# A nanobody against archaeal elongation factor 1-beta

The target, elongation factor 1-beta from Archaea: MELNLAVNMRIMPEGVETDLNEIKEKLNGIVEKYGKVNSADAKPIAFGLKALEVVVLLNDKKGGTDEIQAEISKIFGVGEVDVTGMTLI

The starting nanobody (VHH): EVQLVESGGGLVQPGGSLRLSCAASGFTFSDADLSWVRQAPGKGLEWIGTILASGTAFYNPSLKSLVTISRDNSKNTLYLQMNSLRAEDTATYYCAASGRYSGGGGVTNTIYWGQGTTVTVSS

Folding the sequences together gives this model.
């Protein structure tokens, strides 16, 4: 099936000292069951606080957004996972 | 129009406590991530902390034991509680708000600033 849905997620760390790269490294193993990680970048959301901005490509008929969100939330150091947008491609 | 107005500054003795307020209007307060930042005379900006729309707060590690950030969505007001104040806490304190834009992907970089309120810690 075609990957035709872009899902934007914001991954918040538990604390300011959390290593976002360690979280980023675990994304492919979770997402590959449903689709593909298109991008994952650390971006500032406040002066001393960064989050991971992730774009995941899925098939809109197969889904997987809720499952991915739940599994990412279990990664060590993850505080919150928020779906910030969805776009058909 | 977006407005952020800080209040509660003034003169306080060392060891004292102070609560600053930031009254907000012109945006959906409950959707915003809100921050406190300060600037001591002749110094750069120092981030104090950020409280997310969810209510989760993050703090500058060097200040974490001295401050508490809270929000009251029913009053559109952000608070900074400061305890055990020292002369080095003398600064202008600013609130800032950032939020999500409708129609954009991901987190927006738009930040709105207040005018600041001055805290002087002196005997």
């Amino acid at each position: 099936m075609e990957l035709n849905l872009a899902v934007n997620m914001r991954i918040m760390p538990e604390g300011v000292e959390t290593d976002l790269n360690e979280i980023k490294e675990k994304l492919n193993g979770i997402v590959e069951k449903y689709g593909k990680v298109n991008s994952a970048d650390a971006k500032p959301i406040a002066f001393g606080l960064k989050a991971l901005e992730v774009v995941v490509l899925l098939n809109d008929k197969k889904g997987g957004t809720d499952e991915i969100q739940a599994e990412i939330s279990k990664i060590f150091g993850v505080g919150e996972v928020d779906v910030t947008g969805m776009t058909l491609i | 129009e977006v407005q952020l107005v800080e209040s509660g500054g003034g003169l306080v003795q060392p060891g004292g406590s102070l609560r600053l307020s930031c009254a907000a209007s012109g945006f959906t307060f409950s959707d915003a991530d809100l921050s406190w930042v300060r600037q001591a005379p002749g110094k750069g900006l120092e981030w104090i902390g950020t409280i997310l729309a969810s209510g989760t707060a993050f703090y500058n590690p060097s200040l974490k034991s001295l401050v508490t950030i809270s929000r009251d969505n029913s009053k559109n007001t952000l608070y900074l509680q400061m305890n055990s104040l020292r002369a080095e806490d003398t600064a202008t304190y600013y609130c800032a708000a950032s939020g999500r834009y409708s129609g954009g992907g991901g987190v927006t970089n738009t930040i709105y600033w207040g005018q600041g309120t001055t805290v002087t810690v002196s005997s």

The site spans target strands and neighbouring loops. Target M12, I45, A46 and L49, with V16 and F47 in the loops, offer a hydrophobic surface, while R10, E80 and D82 supply charge. The binder's framework meets the loops, CDR2 lies across target M12, L49 and E80, and binder D33 and R100 form salt bridges with target R10 and D82, respectively.

Numbering is sequential along each chain, with no antibody scheme, and every substitution is in the binder. All structures and binding outcomes here are computed predictions, not measurements. Each candidate is compared with the baseline, the best design so far.

## CDR2 and the nearby charges

The first candidate combines F to I at position 58 with G to V at position 99, and is expected to be a weaker binder. Binder F58 rests against target M12, G15 and L49, while G99 in CDR3 has no consistent partner. The candidate cannot be placed reliably on the target, so the cost could lie in losing the ring, the glycine's flexibility, or both.

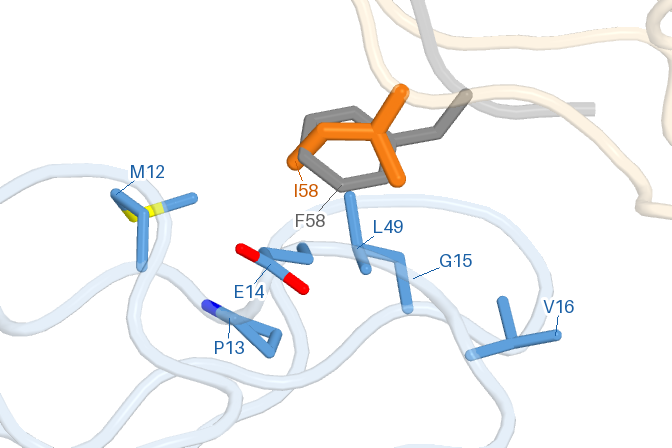
F to I at position 58, with the old side chain gray, the new one orange, and target residues including M12, G15 and L49 blue. Each close-up shows one of several predicted models, with close polar atoms joined by dashes; the text goes by what most predictions agree on, which may be fewer bonds.

D to L at position 33, in CDR1, is expected to give a much weaker binder. Aspartate pairs with target R10, and leucine offers similar bulk without the charge. No dependable binding geometry emerges, which suggests that the salt bridge helps locate the nanobody.

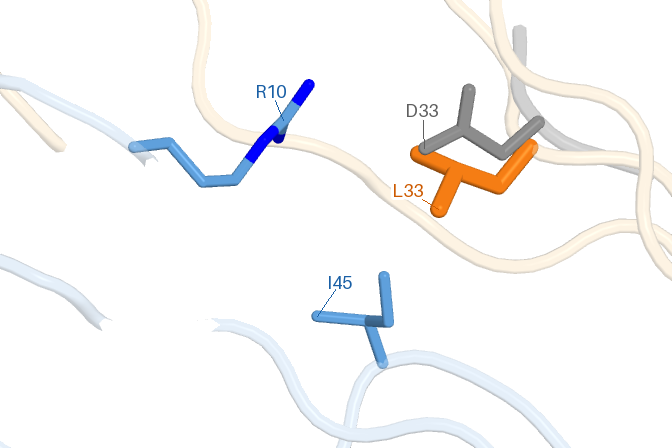
D to L at position 33, beside target R10 and I45.

With S to R at position 54 and G to L at position 106, the prediction is a weaker binder. Binder S54 hydrogen bonds to target E80, and G106 grazes target T84. Arginine might seem a natural partner for glutamate, but both substitutions add bulk, and the uncertain placement leaves their effects unresolved.

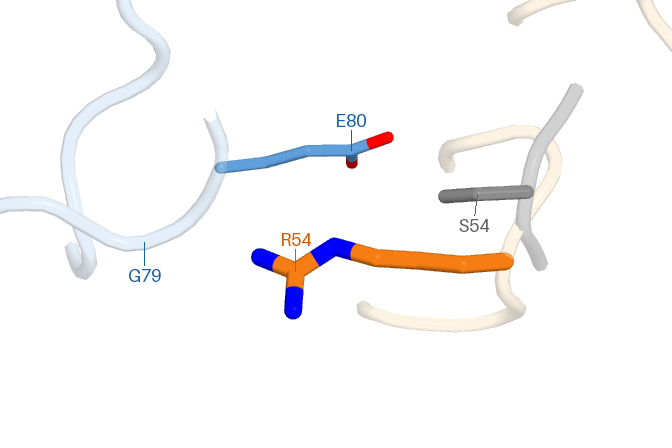
S to R at position 54, near target G79 and E80.

Changing L to K at position 52 is expected to weaken binding greatly. Binder L52 lies against target M12, whereas the lysine candidate finds no convincing fit. The likely problem is taking a charge out of water and setting it against a hydrophobic side chain.

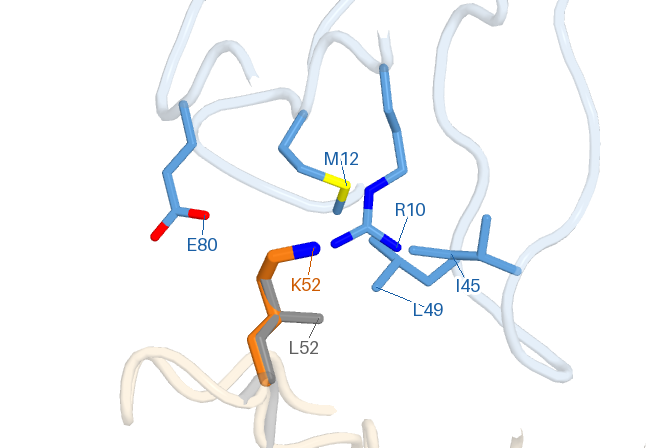
L to K at position 52, overlaid on the earlier design's pose, with target R10, M12, I45, L49 and E80.

F to Y at position 58 is expected to make a stronger binder. The ring keeps its contacts with target M12, G15 and L49, reaches V16, and gains a hydrogen bond to the backbone of target P13. Tyrosine seems to suit a spot where hydrophobic surface adjoins exposed backbone. This candidate becomes the baseline.

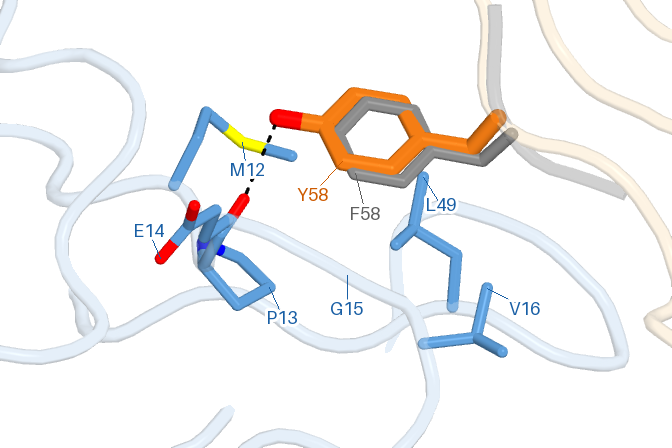
F to Y at position 58, among target M12, P13, G15, V16 and L49.

## CDR3 and the edge at target E80

T to D at position 108 leaves predicted binding about the same. Neither side chain engages the target consistently. Elsewhere, binder L45 meets target F47, and binder W47 replaces T50 against target A46, with no evident net benefit. The substitution is not kept.

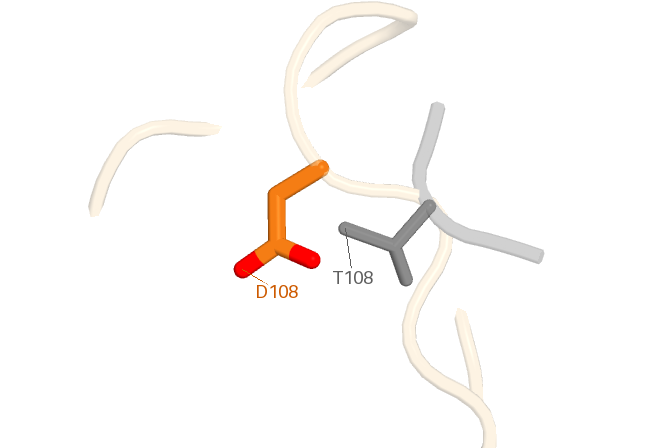
T to D at position 108, with no target residue close enough to draw.

A much weaker binder is expected from S to Y at position 54. Tyrosine leans against target E80 but loses the serine's hydrogen bond, and binder Y58 slips away from target V16. A large ring is probably a poor exchange for a small, well-placed hydroxyl beside a carboxylate.

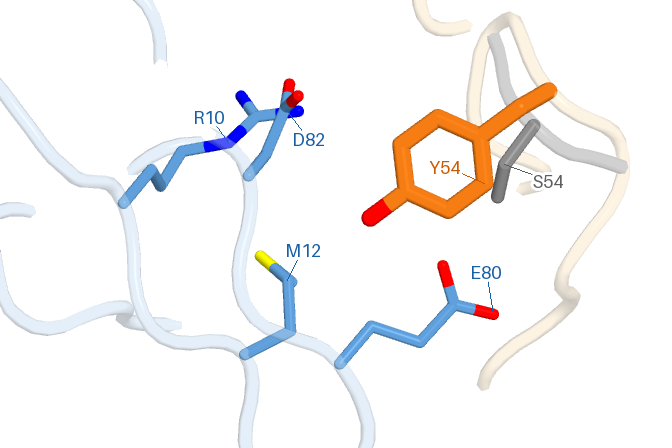
S to Y at position 54, with target R10, M12, E80 and D82.

The candidate with G to Y at position 105 is expected to bind about as well as the baseline. Glycine skims target N8, T84 and G85; tyrosine settles against target A6 and V55, while the backbone of binder G104 hydrogen bonds to target N8. The contacts do not explain why this brings no gain, and glycine stays.

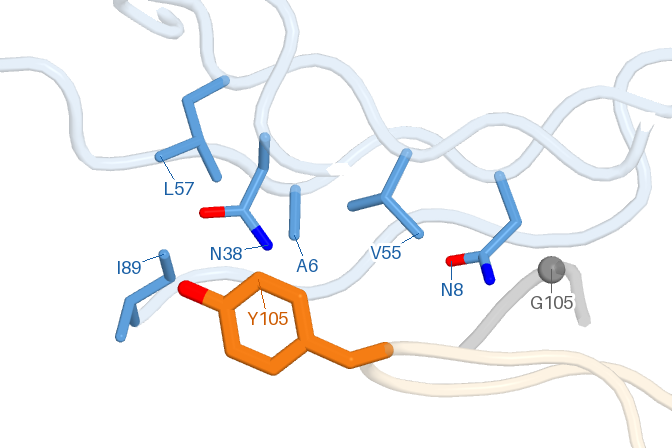
G to Y at position 105, with the old binder overlaid on the new pose, near target A6, N8 and V55.

Y to T at position 101 makes no appreciable difference to expected binding. Neither residue has a lasting target contact, so the ring appears to contribute little to the interface. The baseline is unchanged.

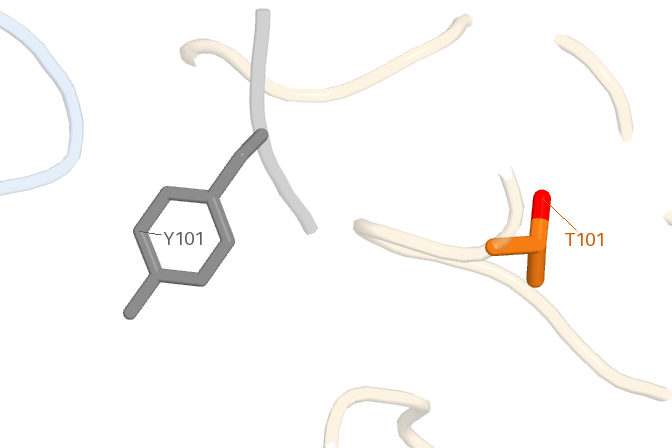
Y to T at position 101, with the old binder overlaid on the new pose and no target residue near enough to draw.

## Around target I45, A46 and L49

Pairing T to L at position 50 with S to D at position 54 is expected to produce a much weaker binder. In the baseline, T50 sits against target A46 and L49, and S54 bonds to target E80. Leucine could crowd its neighbours and aspartate could repel the glutamate, but without a reliable complex neither can be singled out.

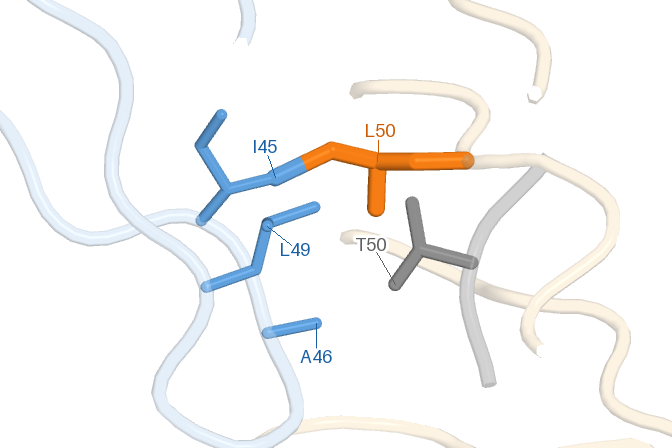
T to L at position 50, beside target I45, A46 and L49.

The next candidate carries S to Y at position 35 and S to K at position 54, and is expected to bind far more weakly. Tyrosine turns a glancing contact with target A46 into a fuller one, and lysine trades the hydrogen bond to target E80 for a salt bridge with D82. Binder Y58 also loses target V16. The attractive new contacts apparently fail to repay what is disturbed.

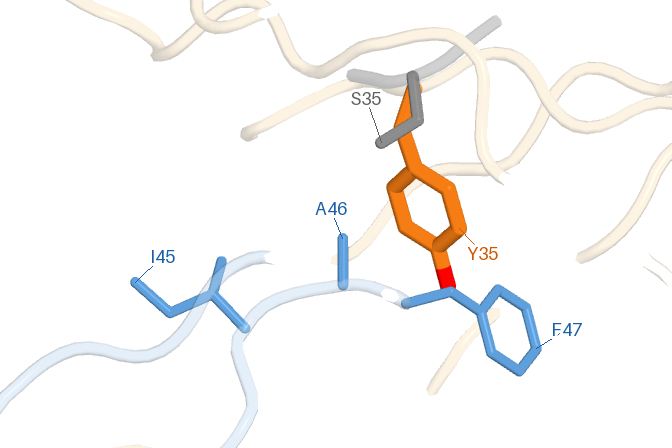
S to Y at position 35, with target I45, A46 and F47.

Y to Q at position 58, together with V to Y at position 107, is predicted to give a much weaker binder. Glutamine can hydrogen bond but lacks the broad ring that covers target M12 and L49. Binder V107, which rests on target E53, also becomes much larger. The resulting arrangement is uncertain, and either substitution could contribute.

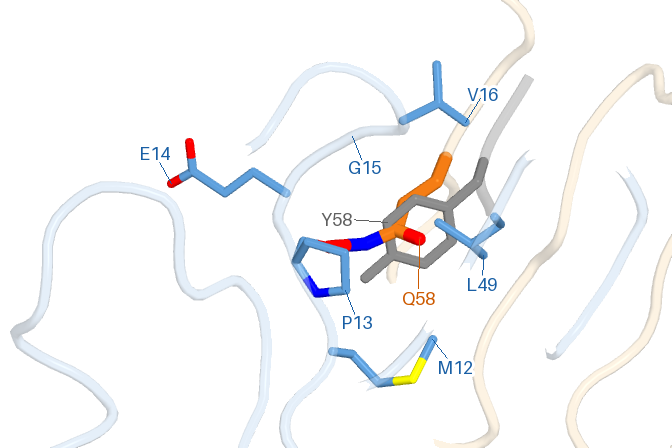
Y to Q at position 58, near target M12, P13, V16 and L49.

With S to T at position 98 and G to Y at position 103, the candidate is expected to be a stronger binder. Residue 98 only brushes target I45 before and after, and residue 103 has no steady partner in either form. Target A46 passes from binder T50 to W47, but that shift also accompanies the neutral substitution at 108. The contacts leave the gain unexplained, and both substitutions enter the baseline.

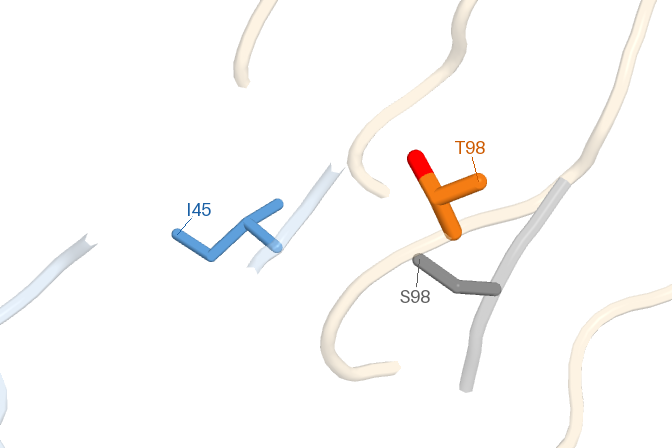
S to T at position 98, beside target I45.

## CDR2 across target E80 and M12

For T to L at position 56, expected binding is essentially unchanged. The threonine's hydrogen bond to target E80 gives way to light contact with target G79 and E80. That bond therefore seems dispensable, at least with binder S54 present. The baseline retains threonine.

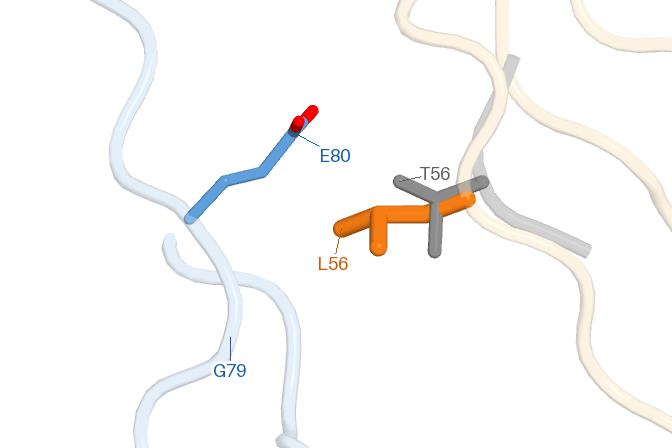
T to L at position 56, next to target G79 and E80.

Combining Y to F at position 58 with T to D at position 98 is expected to make a much weaker binder. Phenylalanine lacks the hydroxyl that bonds to target P13, and aspartate brings a charge close to hydrophobic target I45. No trustworthy placement results. Since the starting design docks with F58, the aspartate is a reasonable suspect, though it is not tested alone.

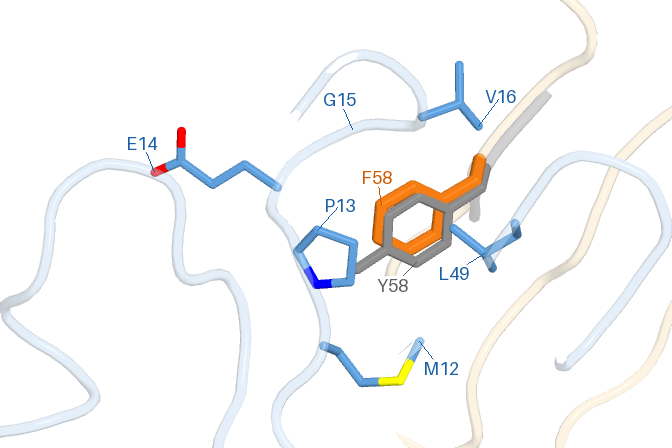
Y to F at position 58, with target M12, P13, V16 and L49.

Y to V at position 58 is predicted to weaken binding sharply. Valine is hydrophobic, but probably too short to span target M12, V16 and L49, and its side chain cannot hydrogen bond to P13. This substitution alone leaves the nanobody without a well-defined position on the target.

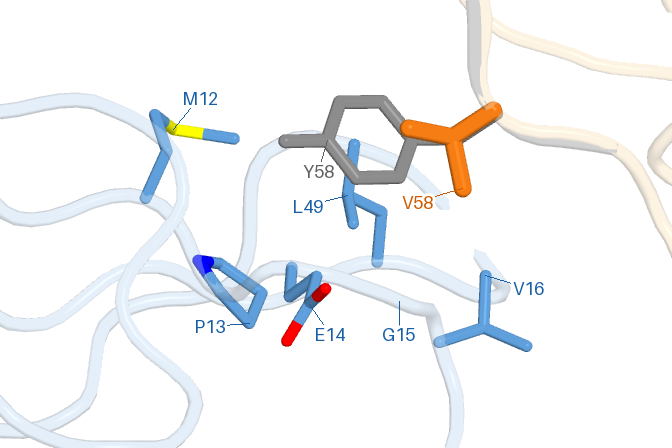
Y to V at position 58, overlaid on the earlier design's pose, near target M12, P13, V16 and L49.

From L to I at position 52, a stronger binder is expected. Both isomers contact target M12, and the gains appear elsewhere, at target I45. Binder D33 now lies against that residue, while T98 and the backbone of G99 hydrogen bond to its backbone. Moving the side chain's branch point may let the nanobody seat more closely. Isoleucine joins the baseline.

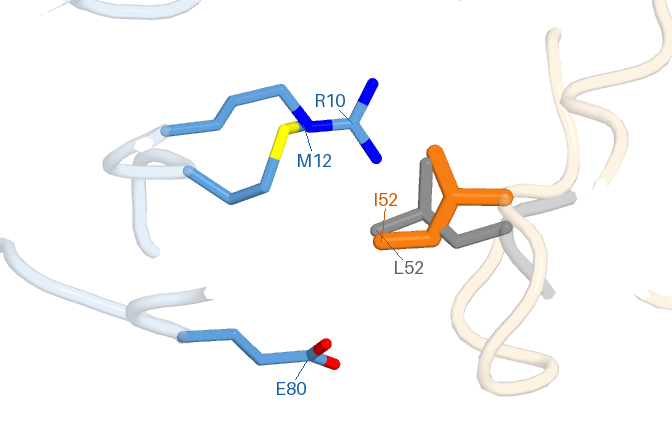
L to I at position 52, among target R10, M12 and E80.

The candidate with Y to I at position 58 is expected to be a much weaker binder. Isoleucine keeps target M12 and L49 but gives up P13, G15 and V16, including the hydrogen bond. Binder D33 and G99 also lose their interactions with target I45, and binder W47 loses target G48. The tyrosine's reach toward the loop thus seems to steady the wider interface.

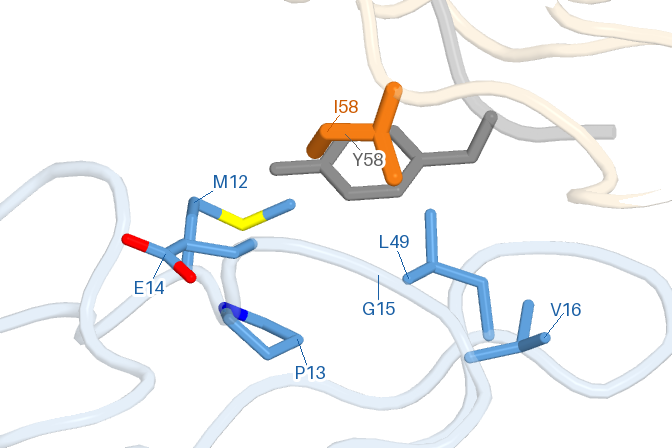
Y to I at position 58, facing target M12, P13, G15, V16 and L49.

D to L at position 33 with Y to I at position 58 is expected to yield a far weaker binder. The pair removes the charge facing target R10 and the ring reaching target P13, and no credible complex forms. This agrees with each substitution's effect alone, and the baseline stands.

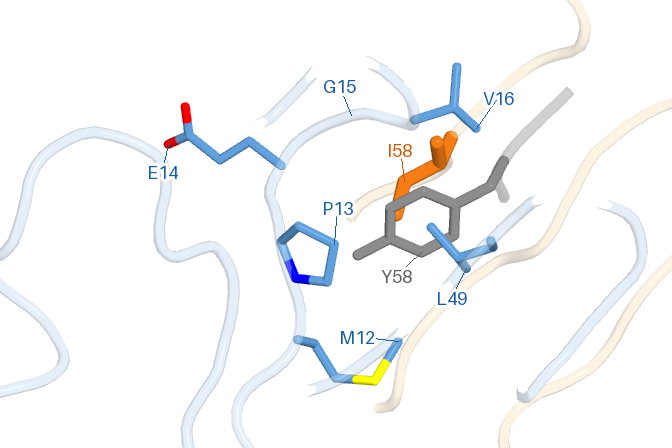
Y to I at position 58, shown with target M12 through V16 and L49.

## The whole interface

The best design carries L to I at position 52, F to Y at position 58, S to T at position 98 and G to Y at position 103. It is expected to be a much stronger binder than the starting nanobody, and its interface is modelled with confidence.

Its sequence: EVQLVESGGGLVQPGGSLRLSCAASGFTFSDADLSWVRQAPGKGLEWIGTIIASGTAYYNPSLKSLVTISRDNSKNTLYLQMNSLRAEDTATYYCAATGRYSYGGGVTNTIYWGQGTTVTVSS

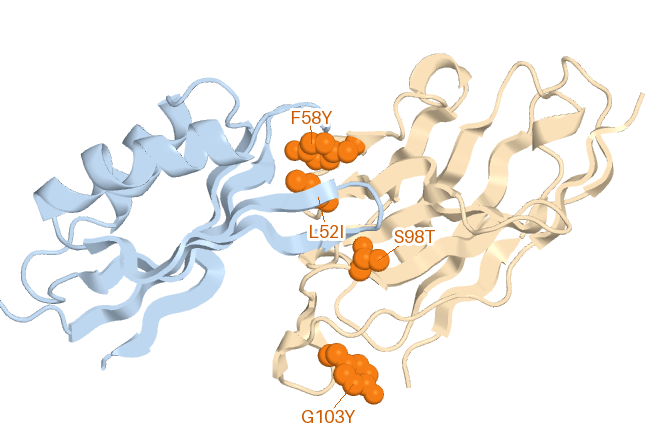
The final complex, with the target pale blue, the binder pale orange, and side chains that differ from the start as orange spheres.

The predictions favor a binder with tyrosine at 58, its ring covering target M12, V16 and L49 and its hydroxyl reaching the P13 backbone. They favor a hydrophobic residue at 52 against target M12, isoleucine over leucine, along with aspartate at 33 for target R10 and a small hydrogen bond donor at 54 for target E80.

Binder T98 and G99 hold the backbone of target I45, although T98 is favored only as tested, together with Y103. Framework V37, W47, P61 and W113 provide hydrophobic cover for the target loops around V16 and F47, but no candidate varies them. Binder positions 56, 101, 105 and 108 tolerate the substitutions tried, and the starting salt bridge from R100 is absent from the final interface.

The predictions argue against losing the ring at 58, removing the charge at 33, adding one at 52, or putting a bulky residue at 54. Charged residues at 54 or 98 also look unpromising, though they appear only in paired substitutions. What they favor overall is a close fit from modest substitutions that preserve the contacts around target R10, M12 and E80.